# Design review: a minibinder for a Bacteroidota DUF1543 domain-containing protein

Target, a DUF1543 domain-containing protein from Bacteroidota: MNSLKLYAVVLGGSAEKSNTELHDVVFTVGTTIEDCYFQLLEKWFGLPEKMHIDSYMELNVVDGYEISLQKEKSLEKDKKLFFINLGAYKKGDFMEHHANTFLVGRLATEIKKRAKEKLLKGYDEVHKDDLYEVDDMIAIEELDGYHVHLRPTDKHENLKPINGYHVLPKKVVKEFLELKK

Starting binder, 63 residues: MSKAEEIMENFKKLIKKYNFKIDEDTEIFLSSFYQYLVLKKGISEEEAEKMFKELKEIIEKNR

Predicted structure:
């Protein structure tokens, strides 16, 4: 039995009516990123033939918790794995800026507070005129037939994104499109 | 016909229609489709292994 991994994946591309490149963050289970290509194409909201992978990483240790995948539902009732996307406007900038992180916790209000503190720590001085909002907060509990299990650990978080413009083979995309007809 | 048999028949048609050849892109397609079938369509690993062994043989004969 191969070890399954939980991946966070940044997808990029275009949709039928888009003017600029679009992005989405999706989550999937698989043995390698290449083995996930069909699942990723299914999860992409835009044109399949325009989709590419901007980056991906294995989610193995987050916020003091080790992550594993099991068929059985987790016995943990309170704590969940979250992806948080924070938006902010900087004076003079045309478009909103985003930063993201992963946290483990039980209450949405506490998680949003921690995410703001963590992600804004690198900004020079906190400006009261800048606007901060949690644009997205996604609980990652079950996907692709597996449940996320969280175990406290002393291991350090060592999430390593693999960046790069990864284009799927055209044959894979073509066959995906034919199988969906 | 079982779900596995239906999937096999559909894929055999695709092999013929697109004249599949064994190459790196075909292997990536097969591995990603295999994982999709097992994780999303409920095909057992044992059954999927048999299906994909047969599919690879068909693709090789299509030379």

The site has two neighboring parts. One is the target helix carrying D35, Y37, F38, Q39 and E42, flanked by V29 to T31, D144 and Y146. The other runs from P169 to the end of the target chain, through a helix bearing K171, V172, K174, E175, E178 and L179. Binder helix 2 spans both parts, while helix 1 and the loop after it lie against the second.

All structures and outcomes here are computed, and none has been checked by experiment. Each mutant is built on and compared with the reference, the best design so far, and every substitution is in the binder.

Mutant 1. F33V with Q35N comes out behind the starting design in the prediction. In helix 2, binder F33 packs against target F38 and L179, while binder Q35 hydrogen-bonds to target T31, D35 and Q39. The mutant cannot be placed on the target with confidence. Both new side chains are shorter and may fall short of these partners, but their effects cannot be separated.

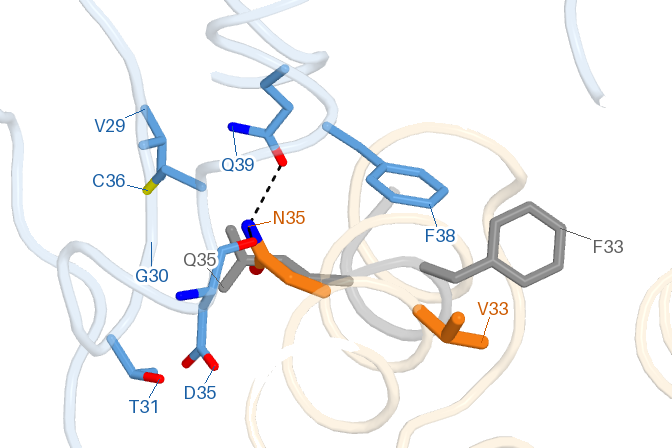
Q35N and F33V near target T31, D35, F38 and Q39, with old side chains in gray, new ones in orange and target residues in blue. These views use one predicted model apiece and draw its polar contacts as dashes; the description keeps to bonds found in a majority of the models.

Mutant 2. Y18M with F33T is predicted to weaken binding. Binder Y18, in helix 1, only grazes target E175 and E178, whereas F33 has hydrophobic partners in target F38 and L179. No reliable binding mode emerges. Trading the F33 ring for a small polar side chain is a plausible cause, though Y18M may contribute.

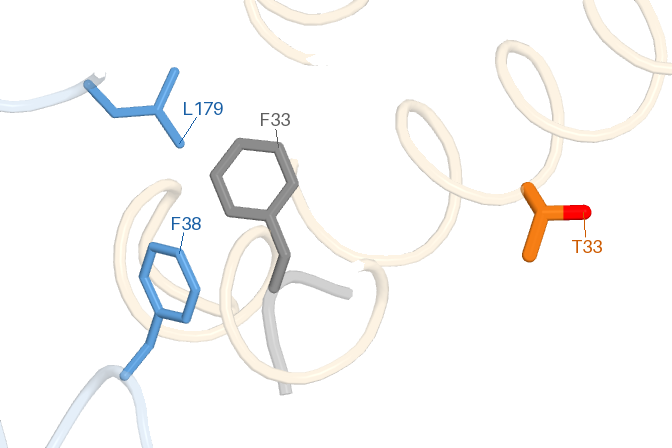
F33T beside target F38 and L179, with the mutant overlaid on the earlier design's pose.

Mutant 3. F11A with Y18N comes out far ahead in the prediction and becomes the reference. Binder F11 has no steady target contact, and A11 just brushes target E175. N18 replaces the tyrosine's marginal contacts with a hydrogen bond to target K174. Binder L14, F29 and S32 also gain packing on target K174, K171 and F38, respectively. Removing two bulky rings from helix 1 may let the binder settle better, but neither substitution can take the credit alone.

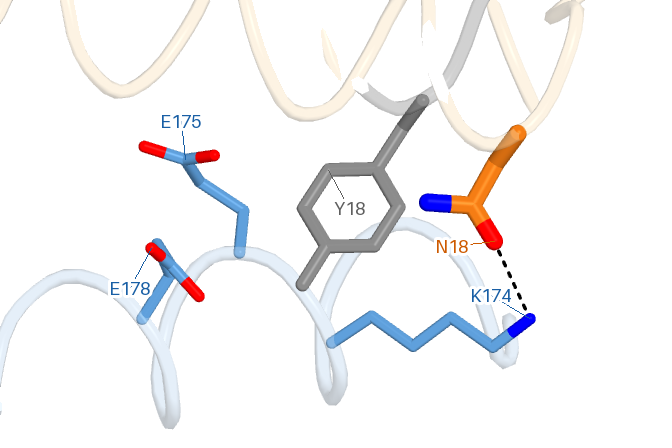
Y18N among target K174, E175 and E178.

Mutant 4. S32P is predicted to be highly damaging. Binder S32 lies within helix 2, against target D35 and F38, and with proline there the model finds no convincing pose. Proline lacks a backbone amide hydrogen, so it probably distorts the helix that presents much of the interface.

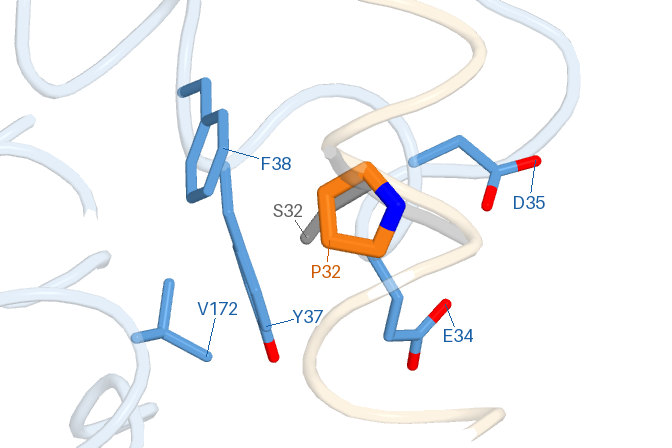
S32P with target D35, Y37 and F38.

Mutant 5. F20L is inferior by the score. In the loop between the first two helices, binder F20 rests on target K171, while L20 packs on target E175 instead. Binder L14 shifts from target K174 to E178 and L179, and binder I28 and F29 lose their packing on target P169 and K171. A flat ring may suit the long hydrocarbon stem of a lysine better than a branched side chain does.

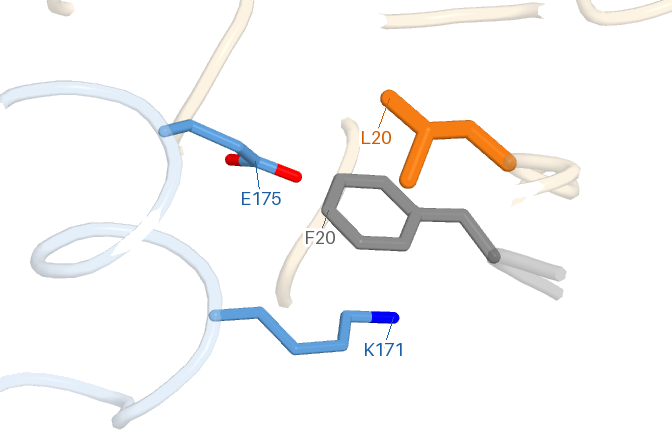
F20L near target K171 and E175.

Mutant 6. I7V falls far behind in the prediction. Binder I7, early in helix 1, packs against target L179, and V7 makes no steady target contact. Valine is only one carbon smaller, which suggests that this hydrophobic contact depends closely on reach.

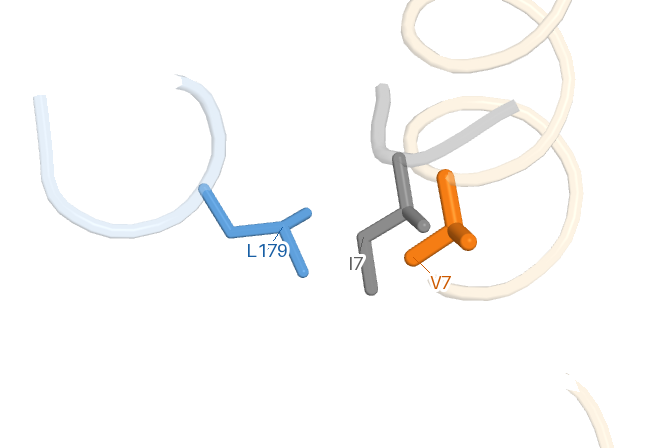
I7V next to target L179.

Mutant 7. N10Y is predicted to weaken binding sharply. Binder N10, in helix 1, makes only glancing contact with target E175 and E178, yet the tyrosine mutant has no dependable pose. The loss of such slight contacts does not explain the result. A rigid, bulky ring may simply fit poorly here.

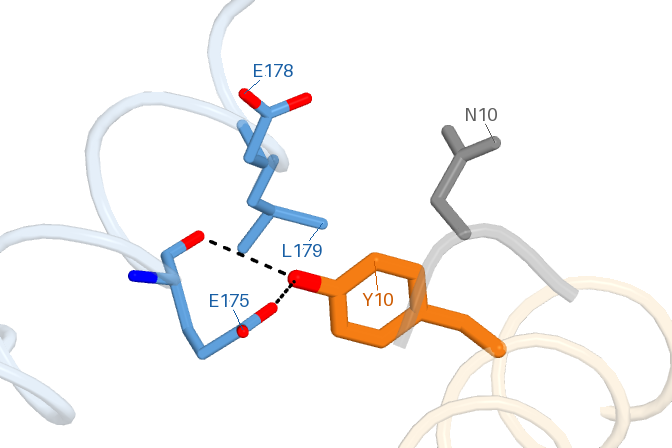
N10Y facing target E175, E178 and L179.

Mutant 8. S32A is predicted to be harmless, scoring about level with the reference, which stays in place. Binder A32 packs on target D35 and F38 just as serine does. Elsewhere, binder N18 moves its hydrogen bond from target K174 to E178, and binder I28 leaves target P169. The serine hydroxyl appears dispensable, provided the side chain is small and compatible with a helix.

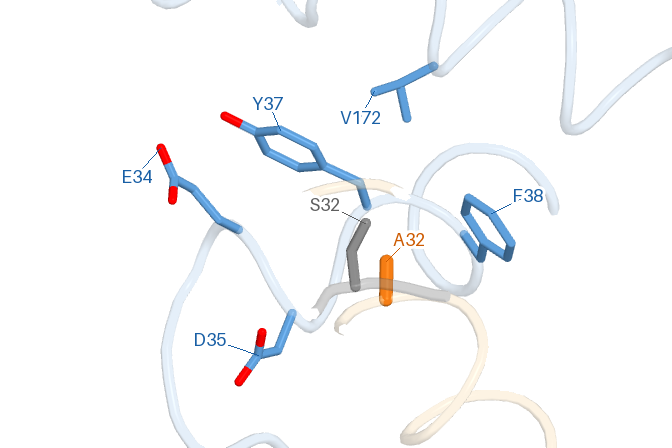
S32A with target D35, Y37 and F38.

Mutant 9. N10K is predicted to strengthen binding, and the mutant becomes the reference. Where asparagine hardly reaches the target, binder K10 packs along target E178 and L179 and hydrogen-bonds to the backbone of target L179 and K181. Binder K13 gains a salt bridge to target E178, although the bond from binder N18 to target K174 is lost. Lysine probably suits this spot because its flexible stem can lie on the surface while its amine reaches the backbone at the chain's end.

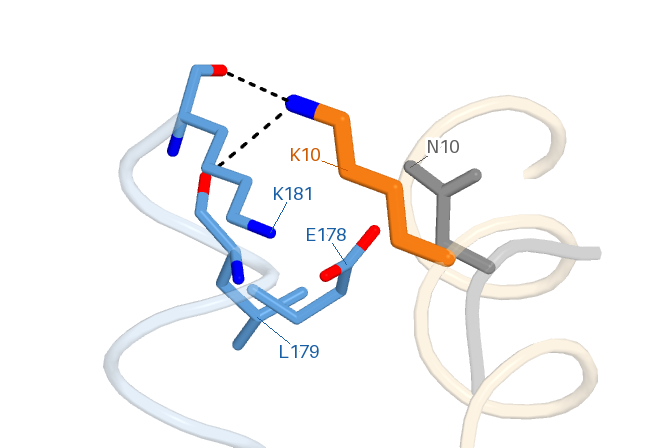
N10K alongside target E178, L179 and K181.

Mutant 10. F33D with L39K is predicted to be very harmful. In helix 2 of the reference, binder F33 packs on target F38, and binder L39 on target V29, D144 and Y146. The mutant has no well-defined binding mode. Both substitutions put a charge at a hydrophobic contact, where shedding water is likely to be costly, and either could be responsible.

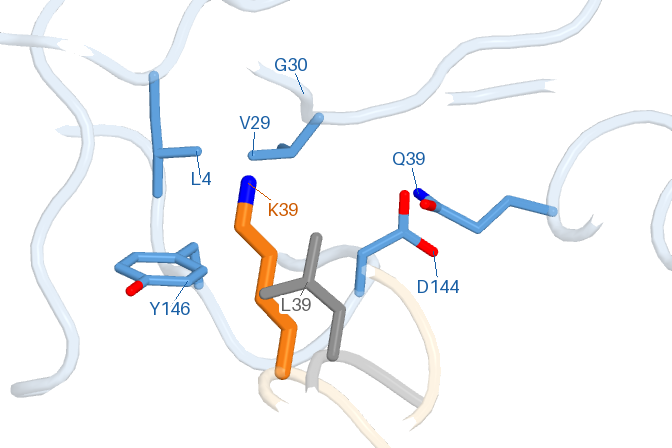
L39K near target V29, D144 and Y146, with the mutant superposed on the earlier design's pose.

Mutant 11. L14V with D23Y is markedly inferior by the score. Binder V14 still packs on the target helix, touching E175, E178 and L179 where leucine touches K174, E175 and E178. In the binder loop, Y23 gives up the aspartate's salt bridge to target K171 and finds no lasting partner. Target L179 also loses binder I7, and target E178 loses binder K10 and K13. The missing charge at position 23 is a likely contributor, though this pair does not isolate it.

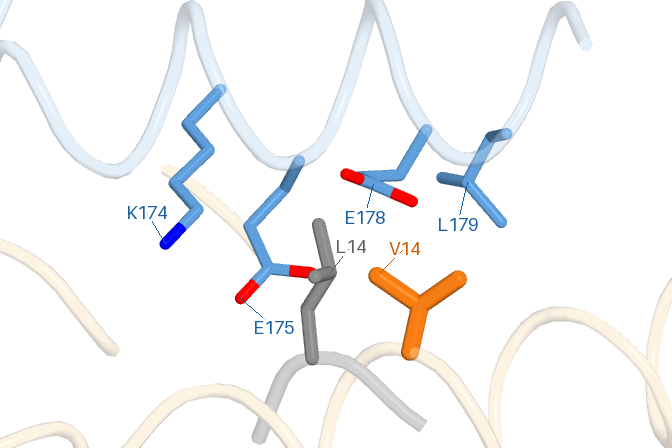
L14V against target K174, E175, E178 and L179.

Mutant 12. Q35I with Y36H comes out far behind in the prediction. Binder Q35 hydrogen-bonds to the backbone of target V29, T31 and D35 and to the side chains of T31 and Q39. Binder Y36 packs on target F38, Q39, E42 and L179 and bonds to E42 and K180. The mutant cannot be positioned reliably. Isoleucine has no side-chain hydrogen-bonding groups and histidine is shorter than tyrosine, so both may disrupt this dense network.

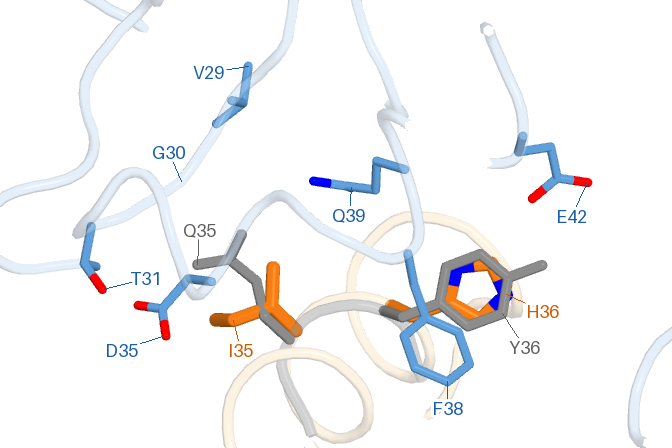
Q35I and Y36H among target T31, D35, F38, Q39 and E42.

Mutant 13. D23E is predicted to be harmful. Binder E23 keeps the salt bridge to target K171, and binder D25 gains one to the same lysine. However, binder K10 loses its bond to the target L179 backbone, binder K13 its salt bridge to target E178, and binder I28 its packing on target P169. Charge alone is evidently not enough, and the longer side chain may shift the binder's seating.

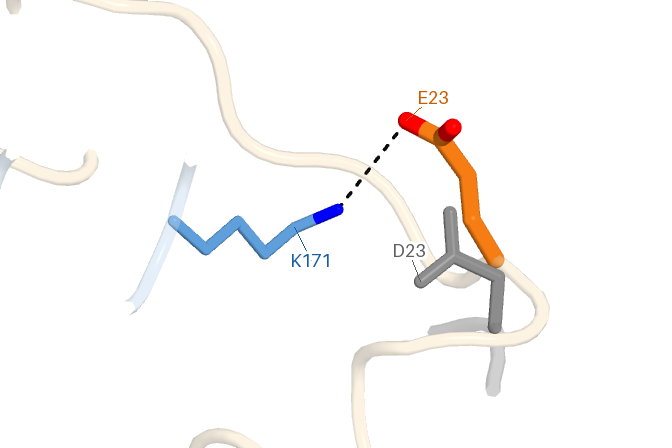
D23E beside target K171.

Mutant 14. L14V with D25S is predicted to be advantageous and is adopted as the reference. Binder V14 retains the leucine's packing on target K174, E175 and E178. Near the start of helix 2, binder S25 stays against target P169 and adds a hydrogen bond to target K171, while binder T26 loses its own. Binder N18 regains its bond to target K174, and binder F20 now packs there too. L14V also appears in mutant 11, which makes D23Y the likelier culprit there, but the present gain belongs to the pair.

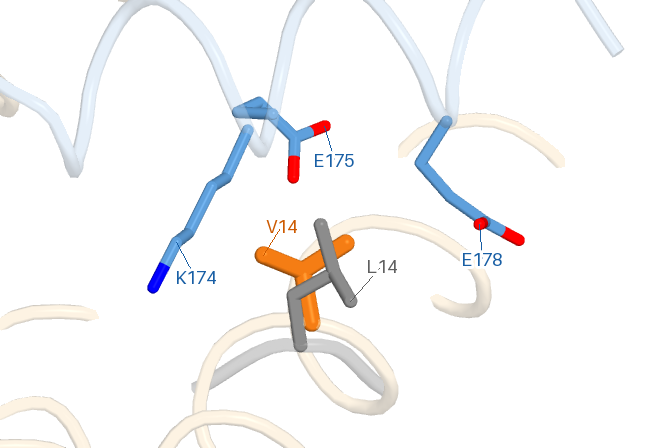
L14V against target K174, E175 and E178.

Mutant 15. K10R with F20V is predicted to weaken binding greatly. Binder R10 keeps the packing on target L179 and the bond to the K181 backbone, but no longer packs on target E178. Binder V20 only skims target E175, whereas phenylalanine covers both K171 and K174. Binder I7 also leaves target L179. The loss of the ring echoes F20L, although arginine's broader tip may add to the damage.

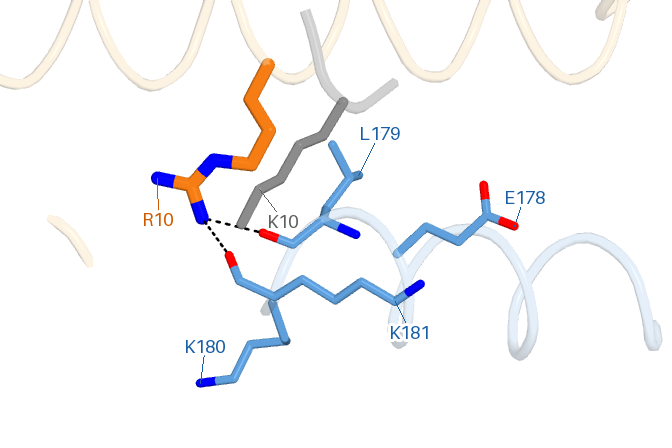
K10R with target E178, L179, K180 and K181.

Mutant 16. K21I with F33Y is far inferior by the score. In the loop, binder K21 hydrogen-bonds through its backbone to target K171, while I21 has no stable contact, perhaps because a branched residue changes the loop's shape. Binder Y33 keeps the packing on target F38 but loses that on E175. Helix 1 also gives up contacts with target E178 and L179. Either the altered loop or the added hydroxyl could be the cause.

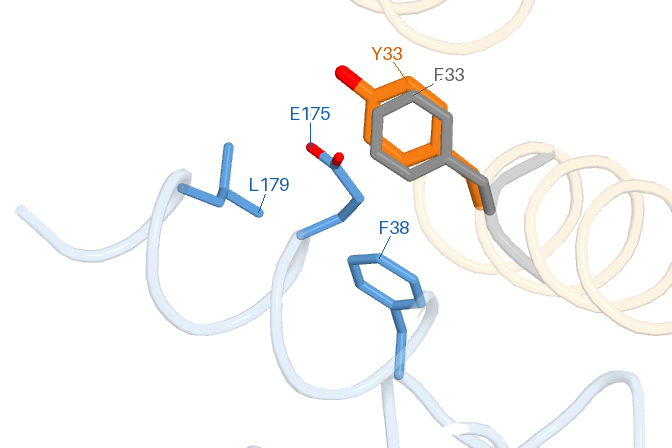
F33Y near target F38, E175 and L179.

Mutant 17. I7W with K21D is predicted to be severely damaging. Binder W7 still packs on target L179, but nearby binder K10 loses its contacts with target E178, L179 and K181. Binder D21 makes only faint contact with target K171, without the backbone bond, despite its complementary charge. The large indole may crowd out K10, and the loop may also have moved.

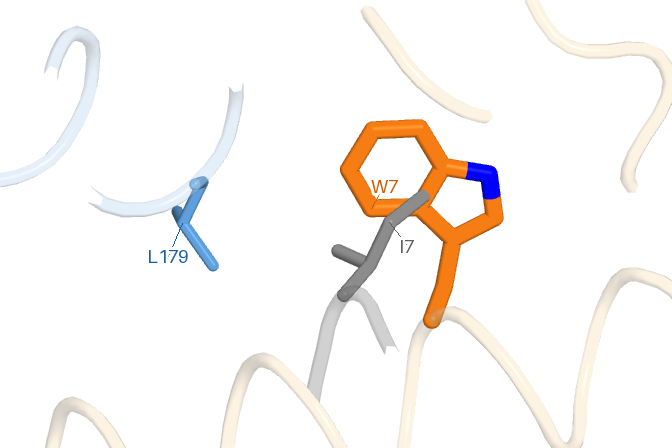
I7W next to target L179.

Mutant 18. V14S with F33M comes out behind in the prediction. Binder S14 exchanges packing on target K174, E175 and E178 for a hydrogen bond to E175. Binder M33 stays on target F38 and touches L179 in place of E175. Binder K13 and N18 lose their polar links to target E178 and K174. The new bond may be a poor trade for nonpolar packing, though the flexible methionine could also matter.

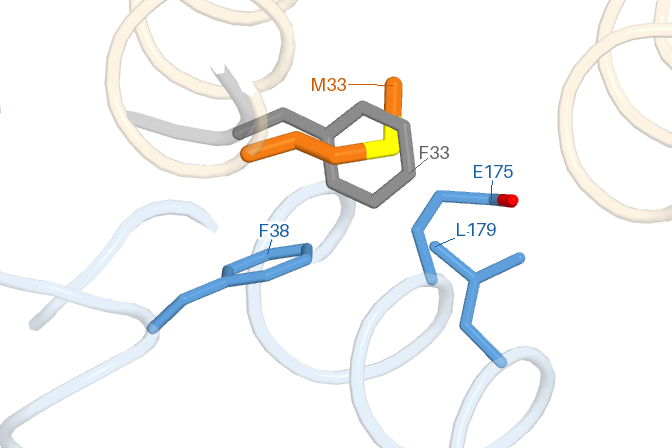
F33M near target F38, E175 and L179.

The best design overall is mutant 14, which carries N10K, F11A, L14V, Y18N and D25S. It comes out far ahead of the starting design in the prediction, with a confidently modelled interface.

Final binder: MSKAEEIMEKAKKVIKKNNFKIDESTEIFLSSFYQYLVLKKGISEEEAEKMFKELKEIIEKNR

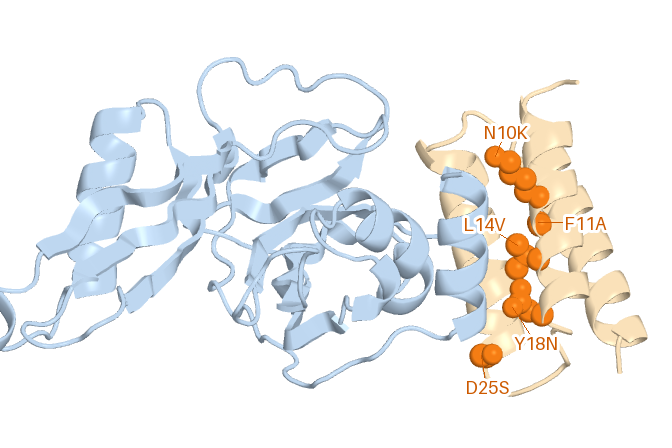
The whole final complex, with the target in pale blue, the binder in pale orange and the side chains that differ from the start as orange spheres.

On binder helix 2, the predictions favor keeping F33 against target F38, Q35 in its hydrogen-bond network with target T31, D35 and Q39, Y36 against target F38 and E42, and L39 against target Y146. These positions are changed only in pairs, so their individual weights are uncertain, but every mutant that alters one falls behind. Position 32 takes a small residue, either serine or alanine.

Along the target's last helix, the predictions favor isoleucine at binder position 7 for target L179, lysine at 10 to reach the K181 backbone, and a modest aliphatic side chain at 14. Alanine at 11 and asparagine at 18 are favored together, with the asparagine bonding to target K174. Around target K171, the preferred binder residues are phenylalanine at 20, lysine at 21 with its backbone bond, a short acid at 23 and, in combination with V14, serine at 25.

The predictions argue against proline at binder position 32, tyrosine at 10, smaller side chains at 7 or 20, and charges at the hydrophobic contacts of helix 2. Conservative substitutions also need care, since I7V and D23E are each predicted to weaken binding on their own.